The starting design was a 116-residue nanobody (VHH) modelled against YDL144C, an uncharacterized protein from Saccharomyces cerevisiae.

Target: MSRILVIGAGGVGVITALSLWLKKESDVSLVVRSDYDRVLKHGYTIESCDYGRLEGWRPHHIYSSVEDAASAADNQGYNYIVVTTKNIIDGPVNSRVSNIIRPVLEKNKELHGPQLTTHILLVQNGIDIEKEIWAEFPREQYRYTVLSGIQLIGSTKIGSGHISQVGQDHLSCGAFDPQDAAAIQAANDFVRMYSNEGQNFVEFDPRVRYSRWKKLLYNAAINTSTALVGLDVPRCLEFGVNKKSTEIEVFHPAMREIIAIAASEGIIIEEEFITMFTEITRKKVFKPSMCVDCEKGQLMELEVILGNPIRIAKRNGVATPTLSILYNLLVLVQAKLKERKGLLKFDEKTATLVDE

Starting binder: QLQLVESGGGLVQAGGSLRLSCTASGSTEAMGWFRQGPGKEREFVAVISGSGGRTYYVDSVKGRFTISRDNAKNTLYLQMNSLKSEDTAVYYCAARGYEGWSFDYWGKGTRVTVSS

Structure prediction before any mutation:
């Protein structure tokens, strides 16, 4: 029976833990931070279009921190670490994925040495998200694989211990390194452990980098634009000049730039996806995840969605006029959010940042 | 490790044609062409998939350049037609390995000069 630690108890993380728990093939642990006491005492209330309504639900184990999960006296080592947190690489250092997972990797190594290969599944948006893991954990010292989870789900925490899932769960899981047989096996095993007899849609992804660049068309053009202006997709499209300027002058050029950047990395995305992603949410009156995060006062996944592709473009000599404008304006929005959170301080007497 | 050797560069008049070749020492996934003009940064030009079935070109060369490959010979080609003075550059062959990262393998380049 696989021991699985899910890190992040937002809408995605809780549904991930629930799906694994329902399959009854895994020992499921969840890290629950702000809601820990509430969930310990009363469990979760879950309203799911896939799994129905549950009251008082808990996975097999809950912890208030990753450190507590790693140091628990009954910890026998985790086979999978599933990271569902937002990846804010320009945020606090302790929020870096490598720092978040390090206590578990160290404990697994202490308990089992080379006998346990740790499967790190990143269920996070963006590109180049795996590179930090490879840089921080040398393969000669640690036994692990890095897996990609692309999850298309409409799941939200609507209150303390309350999860609402209105969009069906679609998960694509694969290996970041397509030559790593252990990673490929682990991804296929996770697909089986996550699958719930047609209640969700789960598949193995043989081309993880292609899938992430393709999803980036939507994230880099639409998530970013809606976050910048605070509007849902239908309003962005209808409010444009002649009801056309948003898609013609913003969405499509941004998506074409992503396609060019992916191509400069050897990943060819068909231009038909520009139309597909523009149309997929045209009639859906709700806000993409980055817009929602911004309105909640939460930091955005700005660097993995826009910063990383722009840095690749600069390295490869690809022009990104549309993405660069979006990025630089969103850097200011991110700074405003950081200031509100006390992570950035401006001295109004000198009109300068306070060095900290 | 994997080695790439370009050939076929030279001097050509504007409006003319030139064909570049790049021979790899082994099998590759995607392959591509980059170029660096005088006083400019290296820039992406075109890419072809490992199988050869899919291609992409930057707008400045679309319709004029054709990328192709012969996997039996481990050779990449760039057919350059309707050449312009702006196409003057050192052209670099690049290859992506099966690990799926970026273009990690590069040739030393072949010089193309387009005279008016």
């Amino acid at each position: 029976m696989s021991r699985i630690l899910v890190i992040g108890a937002g809408g995605v993380g809780v549904i991930t833990a629930l799906s694994l728990w329902l399959k009854k093939e895994s020992d499921v642990s969840l890290v629950v931070r702000s809601d820990y006491d509430r969930v310990l005492k009363h469990g979760y209330t879950i309203e799911s279009c896939d799994y129905g309504r549950l009251e008082g639900w808990r996975p097999h184990h809950i912890y208030s921190s990753v450190e507590d999960a790693a140091s628990a006296a009954d910890n026998q080592g985790y086979n999978y670490i599933v990271v569902t947190t937002k990846n804010i690489i320009d945020g606090p250092v302790n929020s870096r994925v490598s720092n978040i997972i390090r206590p578990v990797l160290e404990k697994n190594k202490e308990l089992h040495g080379p006998q346990l290969t740790t499967h790190i599944l990143l269920v996070q948006n963006g590109i180049d998200i795996e590179k930090e893991i490879w840089a921080e954990f040398p393969r000669e010292q640690y036994r692990y694989t890095v897996l990609s989870g692309i999850q298309l789900i409409g799941s939200t925490k609507i209150g303390s211990g309350h999860i609402s899932q209105v969009g069906q769960d679609h998960l694509s899981c694969g290996a970041f390194d397509p030559q790593d047989a252990a990673a490929i096996q682990a991804a296929n095993d996770f697909v089986r452990m996550y699958s719930n007899e047609g209640q969700n849609f789960v598949e193995f992804d043989p081309r993880v980098r292609y899938s992430r660049w393709k999803k980036l068309l939507y994230n880099a053009a639409i998530n970013t634009s809606t976050a910048l202006v605070g509007l849902d997709v239908p309003r962005c499209l209808e409010f444009g000049v002649n009801k056309k300027s948003t898609e013609i002058e913003v969405f499509h050029p941004a998506m074409r730039e992503i396609i060019a950047i992916a191509a400069s990395e050897g990943i060819i995305i068909e231009e038909e996806f520009i139309t597909m992603f523009t149309e997929i949410t045209r009639k859906k009156v709700f806000k993409p995840s980055m817009c929602v995060d911004c309105e909640k006062g939460q930091l955005m996944e700005l660097e993995v969605i826009l910063g990383n592709p722009i840095r690749i473009a600069k390295r490869n000599g690809v022009a990104t006029p549309t993405l660069s404008i979006l990025y630089n304006l969103l850097v200011l929005v991110q700074a405003k959010l950081k200031e509100r959170k006390g992570l950035l301080k401006f001295d109004e007497k000198t009109a300068t940042l306070v060095d900290e | 490790q994997l080695q790439l050797v370009e050939s076929g560069g030279g001097l050509v008049q504007a409006g003319g044609s030139l064909r570049l070749s790049c021979t790899a020492s082994g099998s590759t996934e995607a392959m591509g062409w980059f170029r660096q003009g005088p006083g400019k940064e290296r820039e992406f030009v075109a890419v072809i998939s490992g199988s050869g079935g899919r291609t992409y070109y930057v707008d400045s060369v679309k319709g004029r350049f054709t990328i192709s490959r012969d996997n039996a010979k481990n050779t990449l080609y760039l057919q350059m037609n309707s050449l312009k003075s702006e196409d003057t550059a050192v052209y670099y062959c690049a290859a992506r390995g099966y690990e799926g990262w970026s273009f990690d393998y590069w040739g030393k380049g072949t010089r193309v000069t387009v005279s008016s």

Nothing was measured in the laboratory: all structures and outcomes were computed. Numbering is sequential along each chain, not by an antibody scheme, and every residue numbered above 116 belongs to the target.

The binder sat mainly on a target helix and its following loop, with Phe44, Val47, Tyr56, Phe103 and Ala30 covering the stretch from Ile259 to Ile268. Binder Phe34, Glu43 and Phe44 met target residues 316–318, and Arg54 formed a salt bridge with target Glu270. Binder Trp101 reached a separate patch around target Trp134 and Arg209. Each trial made swaps in the baseline, the best design up to that point.

## Trial 1

This trial put glutamine in place of Tyr56 and serine in place of Glu99. Tyr56 had rested on target Ile259, Ala260 and Ala263, while Glu99 grazed Gln179. In terms of predicted binding, the pair was a large step backward from the baseline and was dropped.

Gln56 hydrogen-bonded to target Glu271 but lost Ala260, and binder Phe44 lost Val318. A polar side chain probably covered this hydrophobic helix face less well than a ring, although neither swap was tested alone.

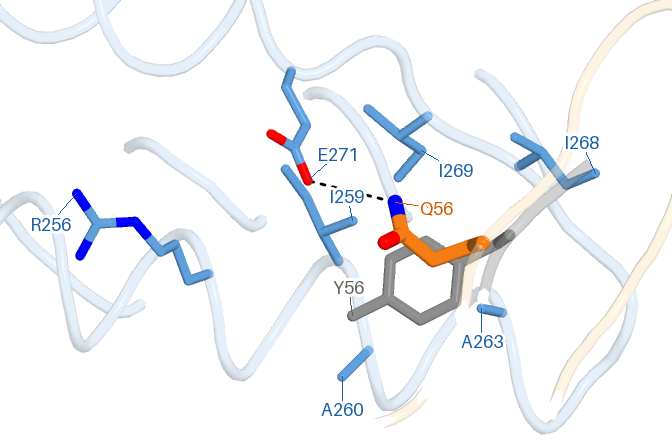
Glutamine (orange) in place of binder Tyr56 (gray), with target Ile259, Ala260, Ala263 and Glu271 (blue). Here and below, any dashes link polar atoms that lie close in one sampled model; some don't hold up in repeat predictions, and the text doesn't count them.

## Trial 2

The swaps were serine in place of Ala30, which lay against target Gly266, and lysine in place of Arg54, which engaged Ile268 and Glu270 near the like-charged Arg207. According to the structural model, they left binding essentially unaffected, and the baseline stood.

Ser30 gained a hydrogen bond to the Gly266 backbone. Lys54 kept the salt bridge but lost arginine's bond to the Ile268 backbone, so gain and loss may have cancelled.

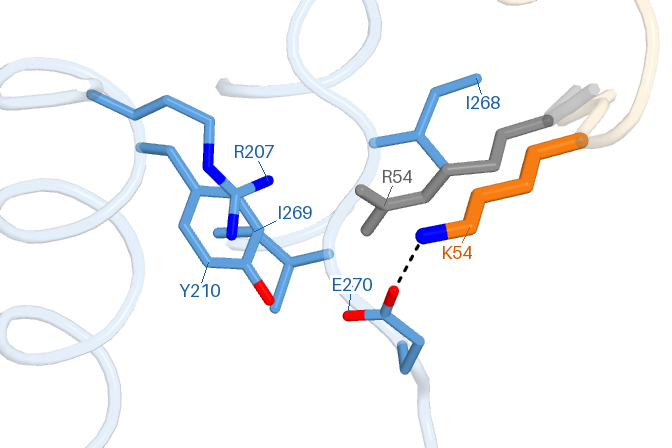
Lysine in place of binder Arg54, with target Arg207, Ile268 and Glu270.

## Trial 3

Lysine in place of Arg54, the partner of target Glu270, was combined with asparagine in place of Ser102, which brushed Arg209 and Glu265. Due to these swaps, the modelled interaction was probably undermined, and they were set aside.

Lys54 behaved as before, and Asn102 hydrogen-bonded to target Arg209, but the binder shifted on the target. That movement may have outweighed the new bond.

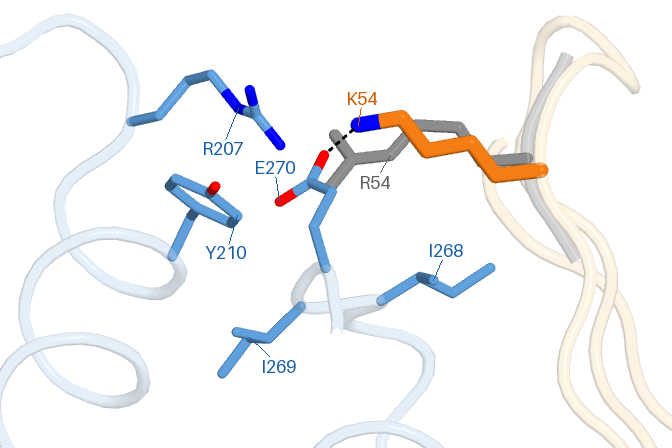
Lysine in place of binder Arg54, with target Tyr210, Ile268 and Glu270.

## Trial 4

Histidine went in place of Arg54 and aspartate in place of Trp101. The arginine had paired with target Glu270, and the tryptophan had leaned on Trp134. What happened to predicted binding was that it stayed about level, so the baseline remained.

His54 lost the salt bridge. Asp101 left target Trp134 and paired with Lys131, though close to the like-charged Glu130. One ion pair may have compensated for the other.

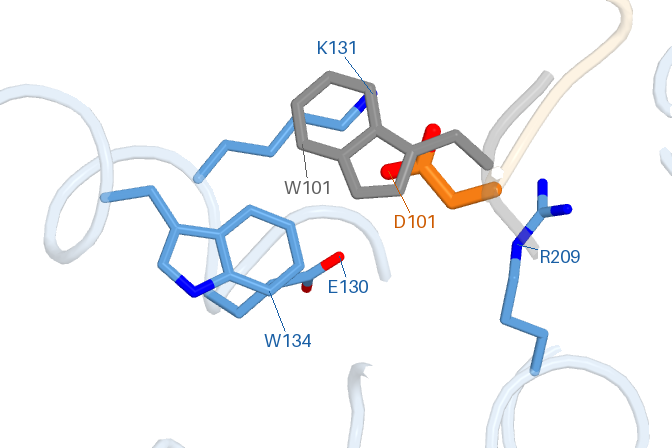
Aspartate in place of binder Trp101, with target Glu130, Lys131, Trp134 and Arg209.

## Trial 5

This trial put serine in place of Ala30, lysine in place of Arg54 and aspartate in place of Gly97. Ala30 had touched target Gly266, Arg54 had engaged Ile268 and Glu270, and Gly97 had no stable contact. With this variant, binding was expected to increase slightly, and it became the baseline.

Ser30 and Lys54 repeated their contacts from trial 2. Only Asp97 distinguished the two variants, and it did not engage the target, so the contacts left the small gain unexplained.

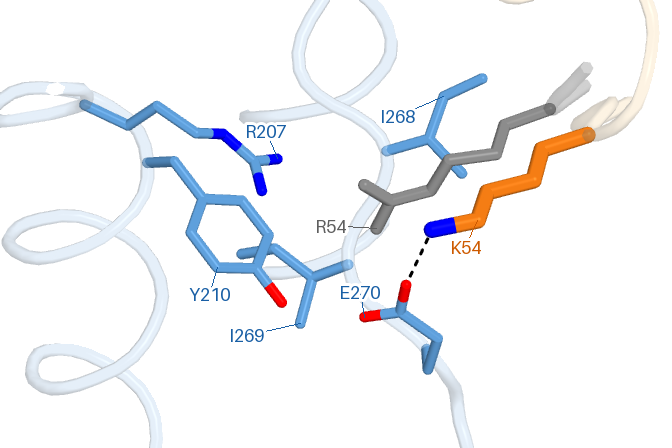
Lysine in place of binder Arg54, beside target Ile268, Ile269 and Glu270.

## Trial 6

Glutamine was tried in place of Trp101, then against target Trp134 and Asp177, with lysine in place of Ser102, which skimmed Arg209 and Glu265. In terms of predicted binding, this was neither a gain nor a loss, and neither swap was kept.

Gln101 traded the ring's packing for contact with target Arg209 and a hydrogen bond to the Phe176 backbone. Lys102 sat near the positive Lys131 and Arg315, which may have offset any benefit.

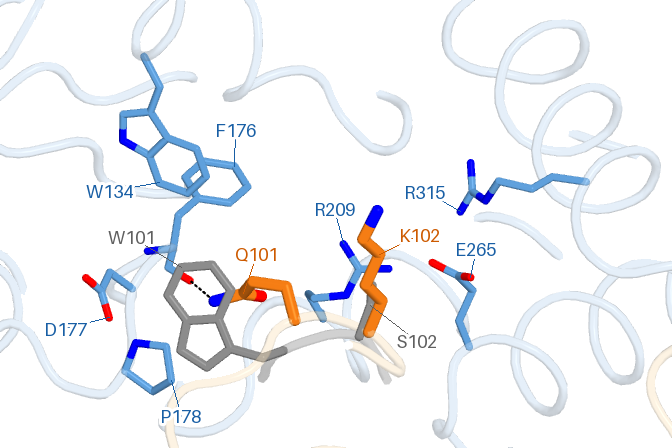
Glutamine in place of binder Trp101 and lysine in place of Ser102, with target Trp134, Phe176, Arg209 and Arg315.

## Trial 7

The swaps were alanine in place of Lys54, which paired with target Glu270, and tyrosine in place of Glu99, which grazed Pro178. According to the structural model, they decreased binding, and both were discarded.

Tyr99 settled against target Pro178 and Gln179, but Ala54 could form no salt bridge, and binder Trp101 lost Trp134. The added packing apparently did not repay these losses.

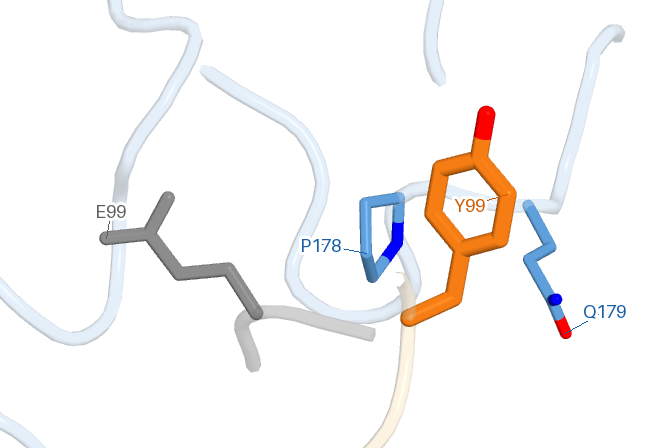
Tyrosine in place of binder Glu99, with target Pro178 and Gln179 and the old binder superimposed on the new pose.

## Trial 8

Glycine returned in place of Asp97, which lacked stable contacts, and tyrosine went in place of Trp101, which lay on target Trp134 and Asp177. Due to these swaps, the predicted interaction was reinforced, and both entered the baseline.

Tyr101 fitted among target Glu130, Trp134, Phe176 and Arg209, adding hydrogen bonds to Glu130 and the Phe176 backbone. This design differed from that of trial 2 only at position 101, pointing to the tyrosine, whose hydroxyl-bearing ring probably suited a partly aromatic, partly polar patch.

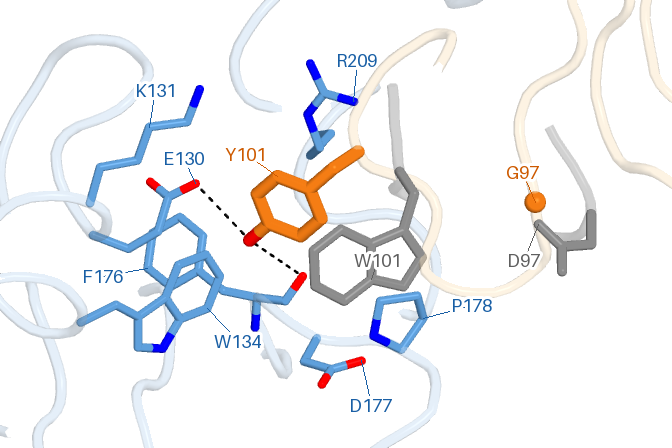
Tyrosine in place of binder Trp101 and glycine in place of Asp97, with target Glu130, Trp134, Phe176 and Arg209.

## Trial 9

This trial put phenylalanine in place of Ser27, which had no lasting target contact, and tryptophan in place of Tyr101, which bonded to target Glu130 and Phe176. What happened to computed binding was that it went down, leaving the baseline unchanged.

Phe27 found no partner, and Trp101 retained only target Trp134. Losing the tyrosine's contacts was the likelier cause, consistent with trial 8.

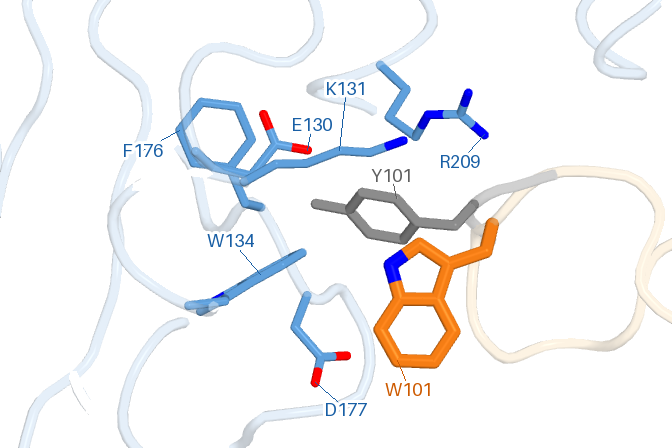
Tryptophan in place of binder Tyr101, with target Glu130, Trp134 and Phe176.

## Trial 10

The swaps were tyrosine in place of Ser30, isoleucine in place of Thr55 and asparagine in place of Arg96. Ser30 had bonded to target Gly266, Thr55 had brushed Ile268, and Arg96 had sat near Arg209. With this variant, binding was expected to fall far below that of the baseline, which was retained.

Tyr30 touched target Gly266 and Ile268 without the hydrogen bond, while Ile55 and Asn96 made only glancing contacts. Gains elsewhere included a salt bridge from binder Glu99 to Arg207, but Tyr101 lost Glu130 and Trp134. Bulk at position 30 may have disturbed the fit, though no swap was isolated.

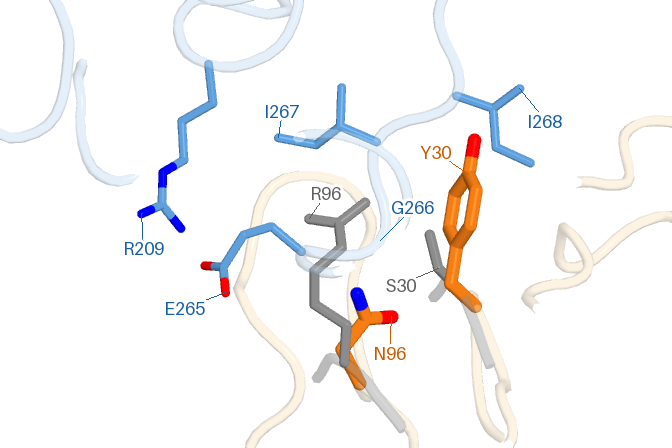
Tyrosine in place of binder Ser30 and asparagine in place of Arg96, with target Arg209, Gly266 and Ile268.

## Trial 11

Aspartate went in place of Gly50, glycine in place of Glu99, serine in place of Gly100 and arginine in place of Tyr101. The first three had little or no target contact, whereas Tyr101 engaged Glu130, Trp134, Phe176 and Arg209. In terms of predicted binding, the set was an improvement and became the baseline.

Arg101 formed salt bridges with target Asp128 and Glu130 and lay along Arg209 and Lys131, despite the latter's nearby positive charge. The other three remained peripheral. Pairing with two acids plausibly drove the gain, but changes in loop shape could also have contributed.

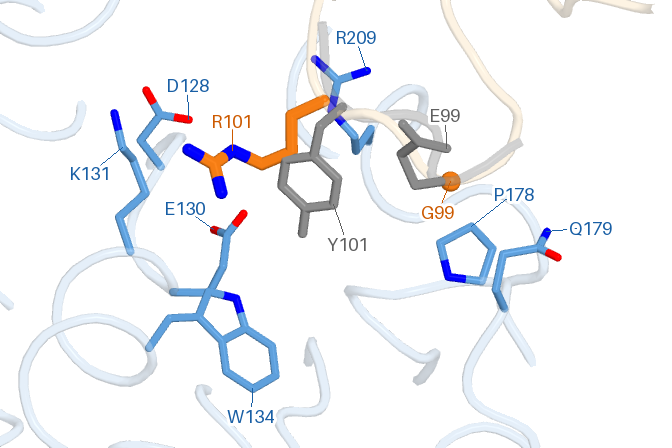
Arginine in place of binder Tyr101 and glycine in place of Glu99, with target Asp128, Glu130, Lys131 and Gln179.

## Trial 12

This trial put leucine in place of Val47, serine in place of Gly99 and glycine in place of Ser100. Val47 had covered target Ala263, Gly266 and Ile268, while the other two skimmed Pro178, Gln179 and Arg209. According to the structural model, the swaps decreased binding, and none was kept.

Leu47 touched the same residues as valine. Binder Arg96, Tyr98 and Gly100 gained hydrogen bonds, but Ser30 lost its packing against target Gly266, as did Arg101 against Lys131. Close fit may have mattered more than extra bonds.

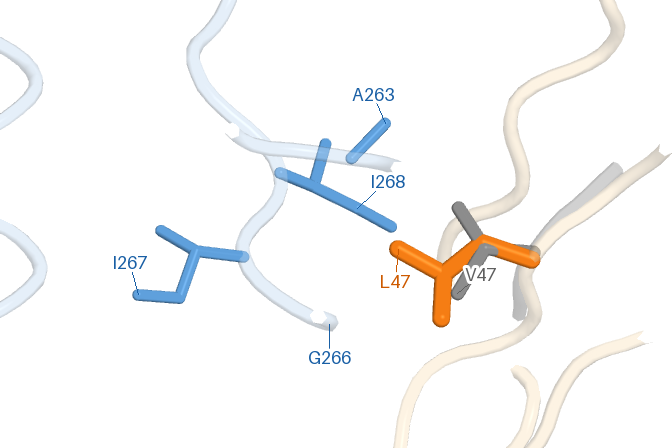
Leucine in place of binder Val47, with target Ala263, Gly266 and Ile268.

## Trial 13

Threonine in place of Ala95, which had no stable contact, accompanied serine in place of Gly99 and glycine in place of Ser100, both at the interface's edge. Due to these swaps, the modelled interaction was undermined, and the baseline stood.

Thr95 did not engage the target, and binder Arg101 again lost its packing against Lys131. The recurrence suggested that the swaps at 99 and 100 altered how the loop presented the arginine.

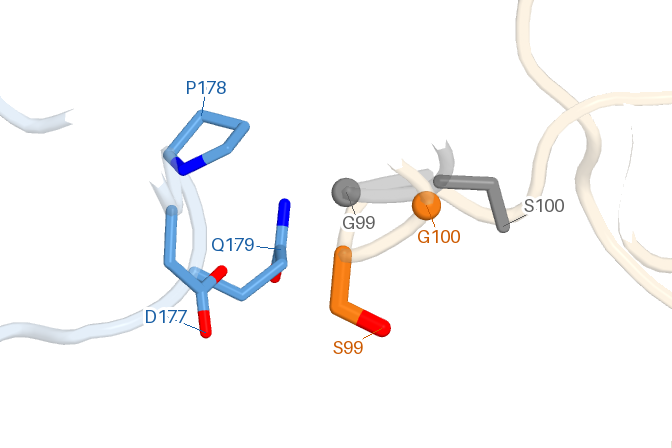
Serine in place of binder Gly99 and glycine in place of Ser100, with target Asp177, Pro178 and Gln179.

## Trial 14

Threonine went in place of Ser30, which bonded to target Gly266, again with serine in place of Gly99 and glycine in place of Ser100, both lightly engaged. What happened to predicted binding was that it went down slightly, and the swaps were dropped.

Thr30 preserved serine's contacts, and Ser99 rested on target Gln179. The contacts did not explain the dip, although all three variants sharing these two loop swaps fell below the baseline.

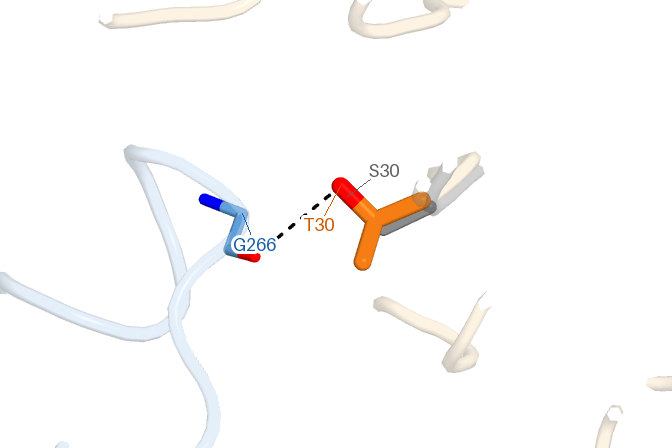
Threonine in place of binder Ser30, with target Gly266.

## The resulting design

The best design came from trial 11 and was predicted to bind far better than the start. It carried serine in place of Ala30, aspartate in place of Gly50, lysine in place of Arg54, glycine in place of Glu99, serine in place of Gly100 and arginine in place of Trp101.

Final binder: QLQLVESGGGLVQAGGSLRLSCTASGSTESMGWFRQGPGKEREFVAVISDSGGKTYYVDSVKGRFTISRDNAKNTLYLQMNSLKSEDTAVYYCAARGYGSRSFDYWGKGTRVTVSS

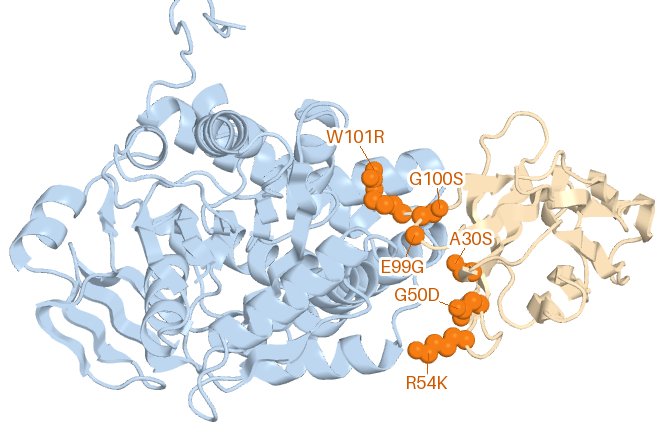
The final complex, with the target pale blue, the binder pale orange and side chains differing from the start as orange spheres.

In this confidently modelled interface, binder Phe34, Phe44, Val47, Tyr56 and Phe103 formed a largely aromatic, hydrophobic surface over target residues 259–268 and 316–318. Around it, the predictions favored a small hydroxyl side chain at binder position 30 for the Gly266 backbone, and a positive one at 54 for Glu270. At 101 they favored a side chain that engaged target Glu130: tyrosine or, in the best design, arginine preceded by Gly99 and Ser100.

With the caveat that swaps were tested in groups, the predictions argued against removing the ring at 56, placing a bulky residue at 30, enlarging Val47, trimming 54 to alanine, or exchanging the residues at 99 and 100. They generally favored preserving established contacts over adding new ones at the rim.